# Antibody mutations against a Cytophagales DUF4783 domain-containing protein

Target sequence: MLEGTKNALKAGSSKDISKYFNDMVEIGLNKEDKKTYSKTQAEFVLRDFFKQYPPTDFQYVHQGSSKEGMKYTIGKYMYNGGTFRVITVVKQFRGSYLIDSIVFEE

Starting antibody Fv: VH: EVQLVQSGAEVKKPGASVKVSCKASGYRITYVAHHWVRQAPGQGLEWIGGIFPYPGHTVYRRKFQGRVTMTADTSTSTVYMELSSLRSEDTAVYYCARWTPVLMDFVWGQGTLVTVSS VL: DVQVTQSPSSLSASVGDRVTITCRSSQSLLNSIGFTRLSWYLHKPGKAPQLLIYEVSNRASGVPDRFSGSGSGTDFTLTISSLQPEDFATYYCMQDWDMRITFGQGTKVEIK

The site lies mostly on the target's strands. It includes the stretch from Y60 to S66, a hydrophobic surface around Y72, I74, I87, V89 and V103, and a charged region formed by E105 and the K31 to K34 loop.

Antibody residues are marked HC (heavy chain) or LC (light chain), and unmarked residues belong to the target. Numbering is sequential along each chain. All structures and outcomes here are model predictions, untested by experiment.

## Trial 1: LC F to R at position 35

What happens when arginine replaces an aromatic ring in CDR-L1?

Result: This is expected to help greatly, and the mutation is carried forward. LC F35 rests against Y60, whereas LC R35 hydrogen-bonds to the Y60 backbone and contacts V61. Arginine probably suits this strand because it can donate a hydrogen bond, which phenylalanine cannot. Elsewhere, HC R28 and HC Y31 gain hydrogen bonds.

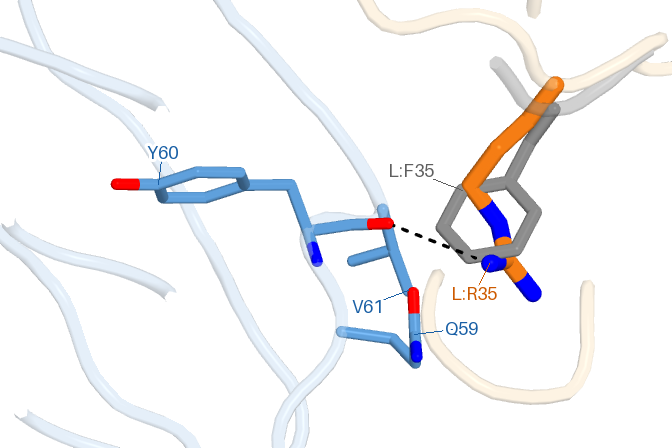
LC F to R at position 35 near Q59, Y60 and V61, with the old binder overlaid on the new pose (old side chain gray, new orange, target blue). These views use one predicted model apiece and draw its polar contacts as dashes; the text counts only contacts that most of the models share.

## Trial 2: HC A to I at position 33

Does extra bulk here matter?

Result: Little change is expected, so alanine stays. It has no stable target contact, and isoleucine only grazes H62, Y72 and I74. Gains by HC Y54 and HC P55 may be offset by HC H57 losing Y72.

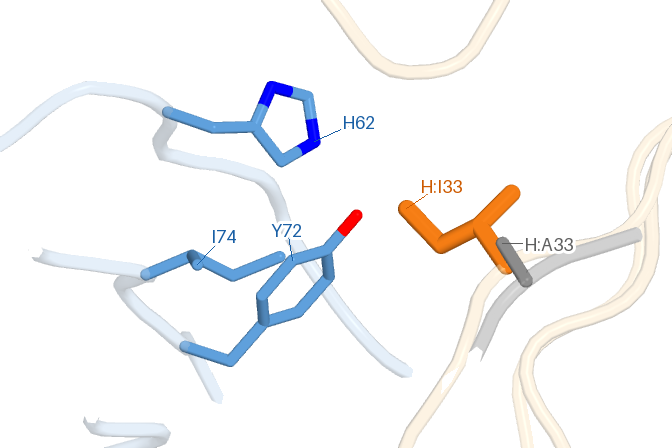
HC A to I at position 33, with H62, Y72 and I74.

## Trial 3: HC R to S at position 28 and V to G at position 32

How do smaller CDR-H1 residues fare?

Result: The pair is expected to hurt. HC R28 forms salt bridges with D33 and E105, contacts K31 and hydrogen-bonds to the E32 backbone, while serine merely brushes E105. Glycine loses HC V32's faint contact with R85, and the antibody shifts. Lost charge pairing is a likely contributor.

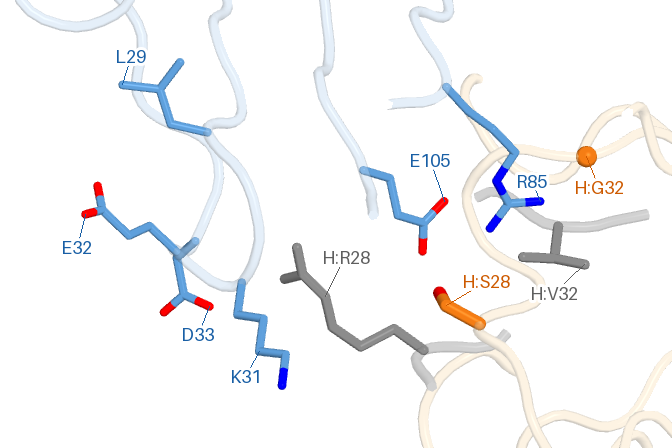
HC R to S at position 28 and V to G at position 32, with D33, R85 and E105.

## Trial 4: HC V to I at position 102 and LC I to P at position 101

What comes of changing both CDR3 loops?

Result: Together, these mutations are expected to hurt. HC V102 lies against V61, K76 and R85, and isoleucine gives up R85. LC position 101 makes no lasting target contact either way, though proline might reshape its loop.

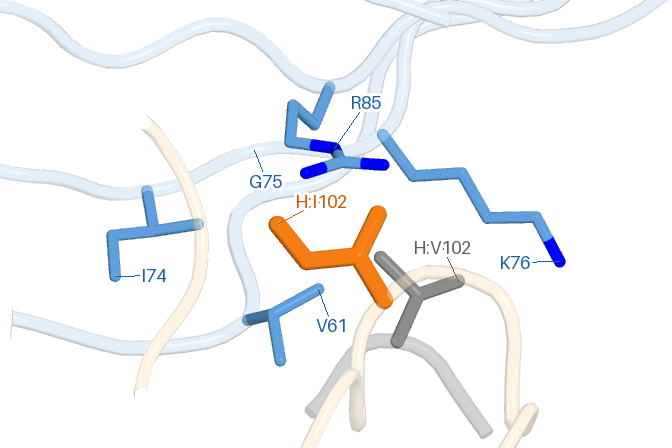
HC V to I at position 102, with V61, K76 and R85.

## Trial 5: HC Y to F at position 31 and F to I at position 52

What if one residue sheds its hydroxyl and another its ring?

Result: This is expected to hurt badly. Beforehand, HC Y31 covers I87, V103 and E105, and HC F52 covers Y72, I74 and I87. The mutant cannot be placed reliably on the target, so a poorer fit to this largely hydrophobic surface is only an inference.

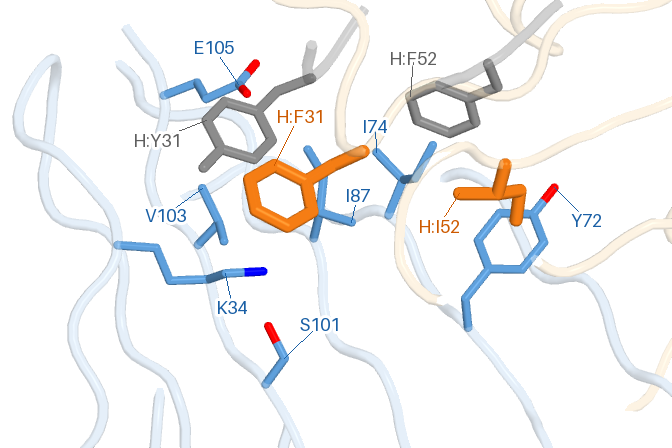
HC Y to F at position 31 and F to I at position 52, with Y72, I87 and V103.

## Trial 6: HC R to W at position 28 and Y to H at position 54

Do tryptophan and histidine suit these positions?

Result: The combination is expected to hurt severely. No dependable binding arrangement emerges. Tryptophan cannot reproduce HC R28's salt bridges, and histidine may not match HC Y54, which contacts I87 and V89 and hydrogen-bonds to S101.

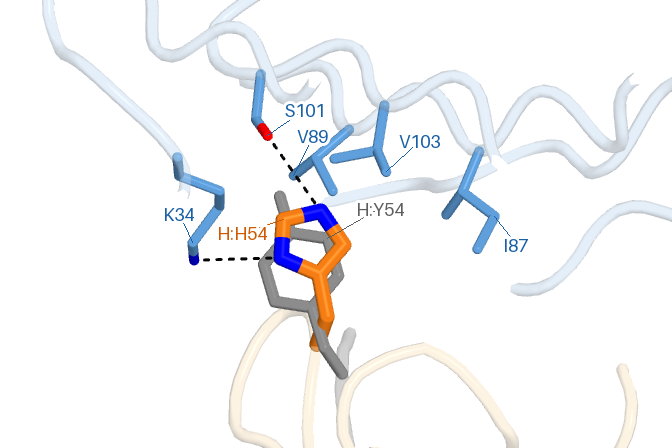
HC Y to H at position 54, with I87, V89 and S101.

## Trial 7: HC R to K at position 98 and LC I to L at position 33

What do conservative swaps do?

Result: These are expected to hurt. Both residues at LC position 33 contact Y60 through Q63, and neither residue at HC position 98 steadily engages the target. The contacts do not explain the decline.

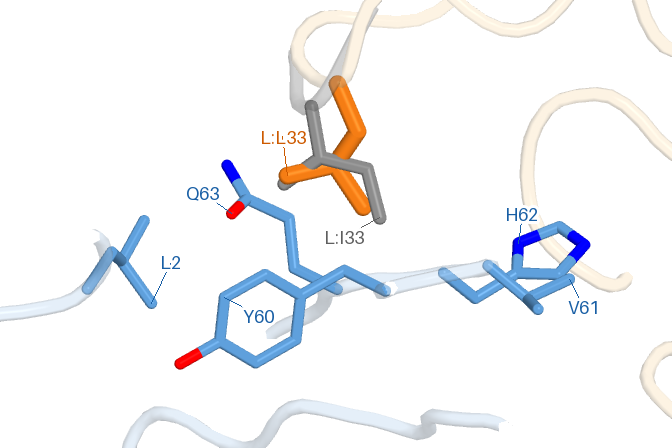
LC I to L at position 33, with Y60 through Q63.

## Trial 8: HC Y to N at position 54 and LC I to M at position 33

How does a small amide paired with a flexible side chain perform?

Result: The pair is expected to hurt greatly. Asparagine loses HC Y54's contacts with I87, V89 and S101 and only skims K34. LC M33 keeps isoleucine's partners, which makes the missing tyrosine the likelier cause, although neither mutation is tried alone.

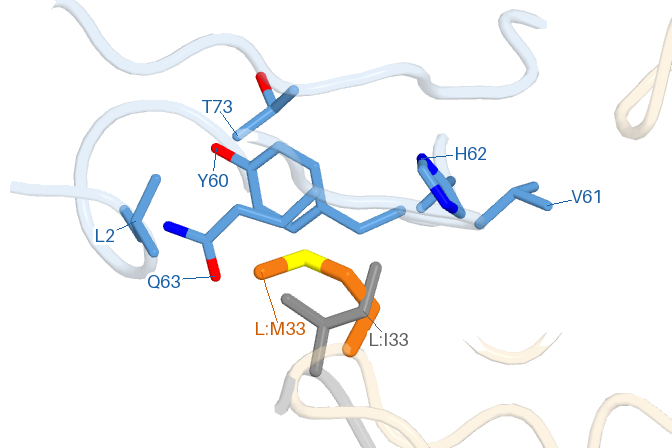
LC I to M at position 33, with Y60 through Q63.

## Trial 9: HC G to T at position 56 and LC R to M at position 37

What follows from adding a side chain and removing a charge?

Result: Doing both is expected to hurt. HC position 56 grazes S66 either way, while methionine loses LC R37's light touch on V61. HC F52 also leaves I87 as neighbouring contacts rearrange, perhaps because CDR-H2 relies on glycine's flexibility.

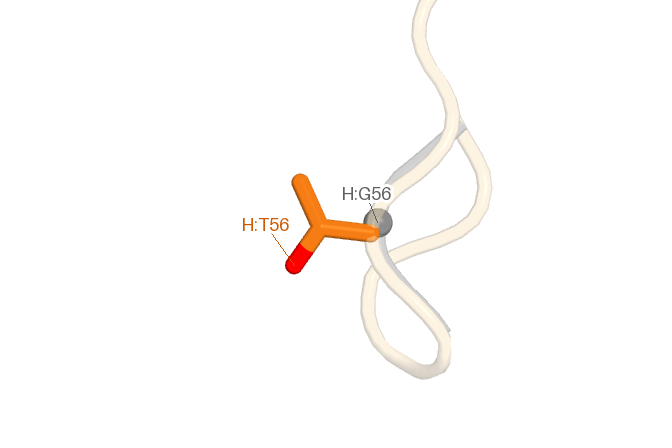
HC G to T at position 56, with no target residue near enough to draw.

## Trial 10: HC R to N at position 28

Can a neutral polar residue take arginine's place?

Result: On its own, this mutation is expected to hurt greatly. Asparagine keeps none of HC R28's contacts with K31, E32, D33 and E105. Length and positive charge both seem important here, consistent with the serine and tryptophan variants.

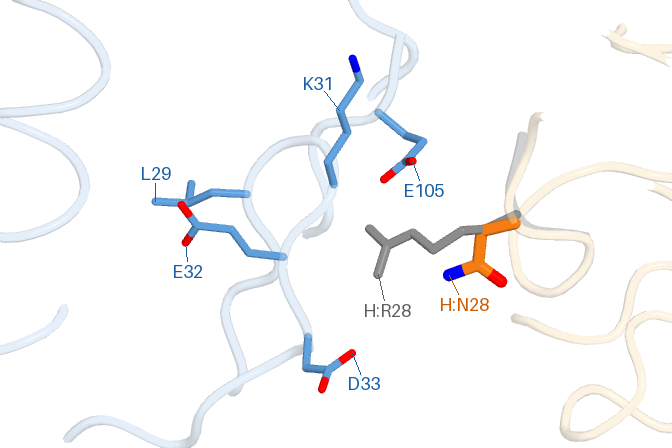
HC R to N at position 28, with K31, E32, D33 and E105.

## Trial 11: HC H to T at position 57 and R to D at position 98

What if a smaller residue accompanies a charge reversal?

Result: This is expected to hurt badly. Threonine contacts M70, replacing HC H57's packing and hydrogen bond with Y72. The antibody shifts, and HC R28 loses K31, E32 and D33. HC position 98 has no stable target contact before or after, so any effect there is probably indirect.

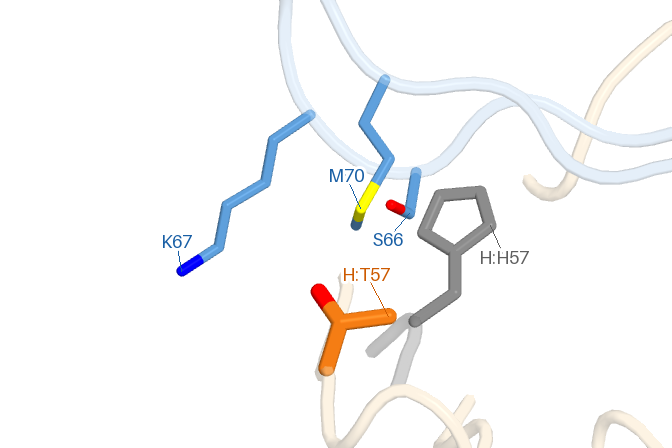
HC H to T at position 57 near S66, K67 and M70, with the old binder overlaid on the new pose.

## Trial 12: HC Y to G at position 31 and LC R to L at position 37

How does the design respond to glycine and leucine here?

Result: They are expected to hurt severely, and the complex cannot be modelled with confidence. Glycine has no ring to lay against I87, V103 and E105. That plausibly matters more than LC R37's marginal contact with V61, but the effects are not separated.

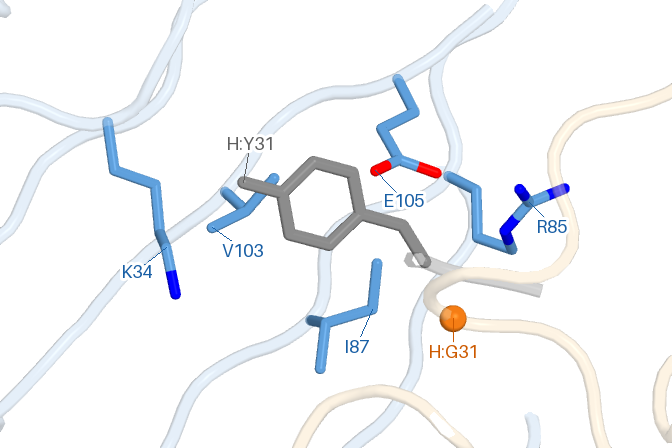
HC Y to G at position 31, with I87, V103 and E105.

## Trial 13: HC H to L at position 57 and M to N at position 104

What if one position becomes more hydrophobic and another more polar?

Result: The pair is expected to help, and both mutations join the best design so far. HC L57 lacks histidine's hydrogen bond to Y72 but nestles against both Y72 and S66, suggesting that packing suffices here. HC Y54 also gains packing with K34 and S101. HC position 104 has no persistent target contact either way, yet may contribute indirectly, so neither mutation earns sole credit.

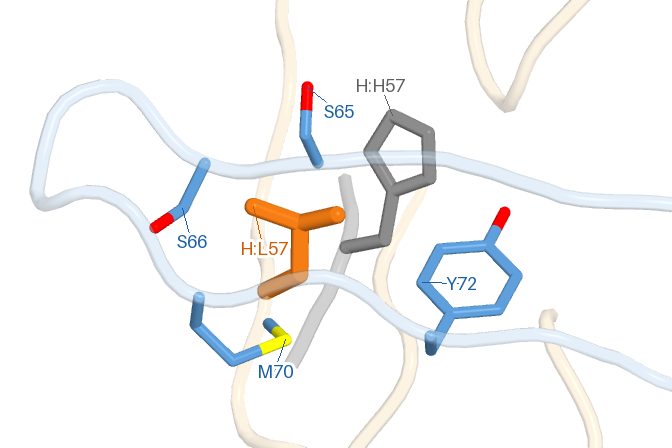
HC H to L at position 57, with S66, M70 and Y72.

## Trial 14: HC A to I at position 33

Does isoleucine behave differently in the updated design?

Result: Again the expected effect is neutral, and alanine stays. Isoleucine adds only glancing contacts with H62, Y72 and I74. HC L57 gains M70, while the LC D96 and LC D98 backbones lose their hydrogen bonds to H62.

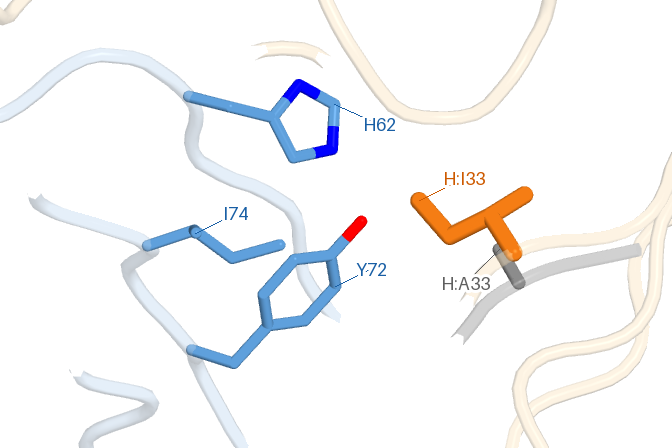
HC A to I at position 33, beside H62, Y72 and I74.

## Trial 15: HC Y to R at position 31 and P to A at position 55

What do an added charge and a proline replacement bring?

Result: Together they are expected to hurt greatly. HC R31 forms a salt bridge with E105, but gives up tyrosine's packing on I87 and V103 and sits near positively charged R85. Alanine keeps HC P55's contact with Y72 but loses M70 and V89. The antibody shifts and HC R28 loses its own bridge to E105, so the new one probably adds little.

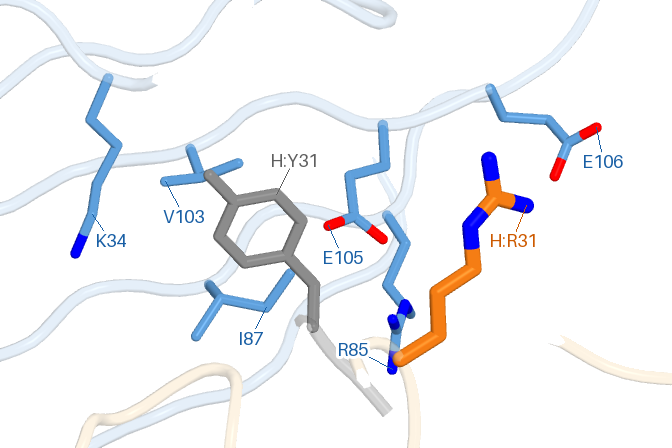
HC Y to R at position 31, with R85, I87, V103 and E105.

## Trial 16: LC S to D at position 32

Does an acidic residue near Q63 matter?

Result: It is expected neither to help nor to hurt, so serine stays. LC S32 only brushes Q63, whereas aspartate rests against it and hydrogen-bonds to it through its own backbone. Added contact does not guarantee a better prediction.

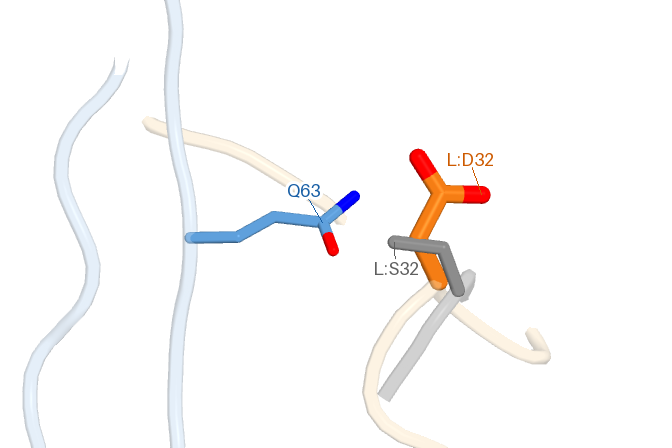
LC S to D at position 32, with Q63.

## Trial 17: LC M to G at position 99

What happens without this CDR-L3 side chain?

Result: Removing it is expected to hurt badly. Both residues lightly touch H62, Q63 and Y72, with glycine also grazing G64, so local contacts explain little. Farther away, HC R28 loses K31 and D33, and HC Y54 loses V89. Methionine may support the loop arrangement behind those contacts.

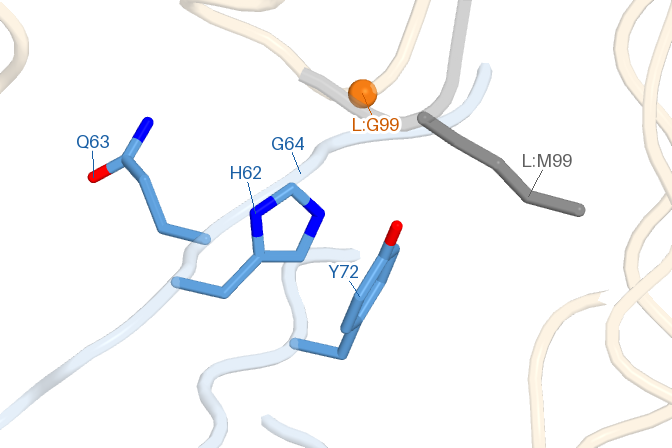
LC M to G at position 99, with H62, Q63, G64 and Y72.

## The final design

The best design overall comes from trial 13 and is predicted to be far better than the start. It carries LC F to R at position 35, HC H to L at position 57 and HC M to N at position 104.

Final sequence: VH: EVQLVQSGAEVKKPGASVKVSCKASGYRITYVAHHWVRQAPGQGLEWIGGIFPYPGLTVYRRKFQGRVTMTADTSTSTVYMELSSLRSEDTAVYYCARWTPVLNDFVWGQGTLVTVSS VL: DVQVTQSPSSLSASVGDRVTITCRSSQSLLNSIGRTRLSWYLHKPGKAPQLLIYEVSNRASGVPDRFSGSGSGTDFTLTISSLQPEDFATYYCMQDWDMRITFGQGTKVEIK

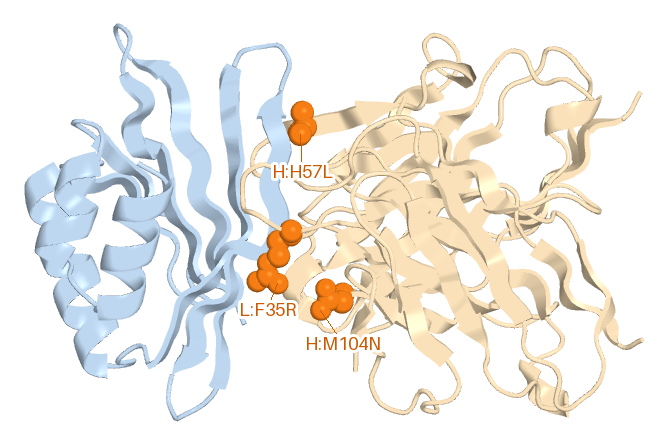
The final complex, with the target pale blue, the antibody pale orange and side chains that differ from the start as orange spheres.

## What this target wants from a binder

The predictions favor a long, positive side chain at HC position 28, where arginine pairs with D33 and E105. Over the hydrophobic strands they favor aromatic HC Y31, HC F52 and HC Y54, supported by nonpolar HC P55, HC L57 and HC V102, although that evidence comes from paired mutations. Along Y60 to H62, they favor LC I33 for packing and LC R35 for hydrogen bonding to the target backbone.

They argue against removing HC R28's charge, shrinking the aromatic residues or trading HC Y31's ring for a positive charge beside R85. Residues with little direct contact also deserve care, since reducing LC M99 to glycine is expected to hurt greatly.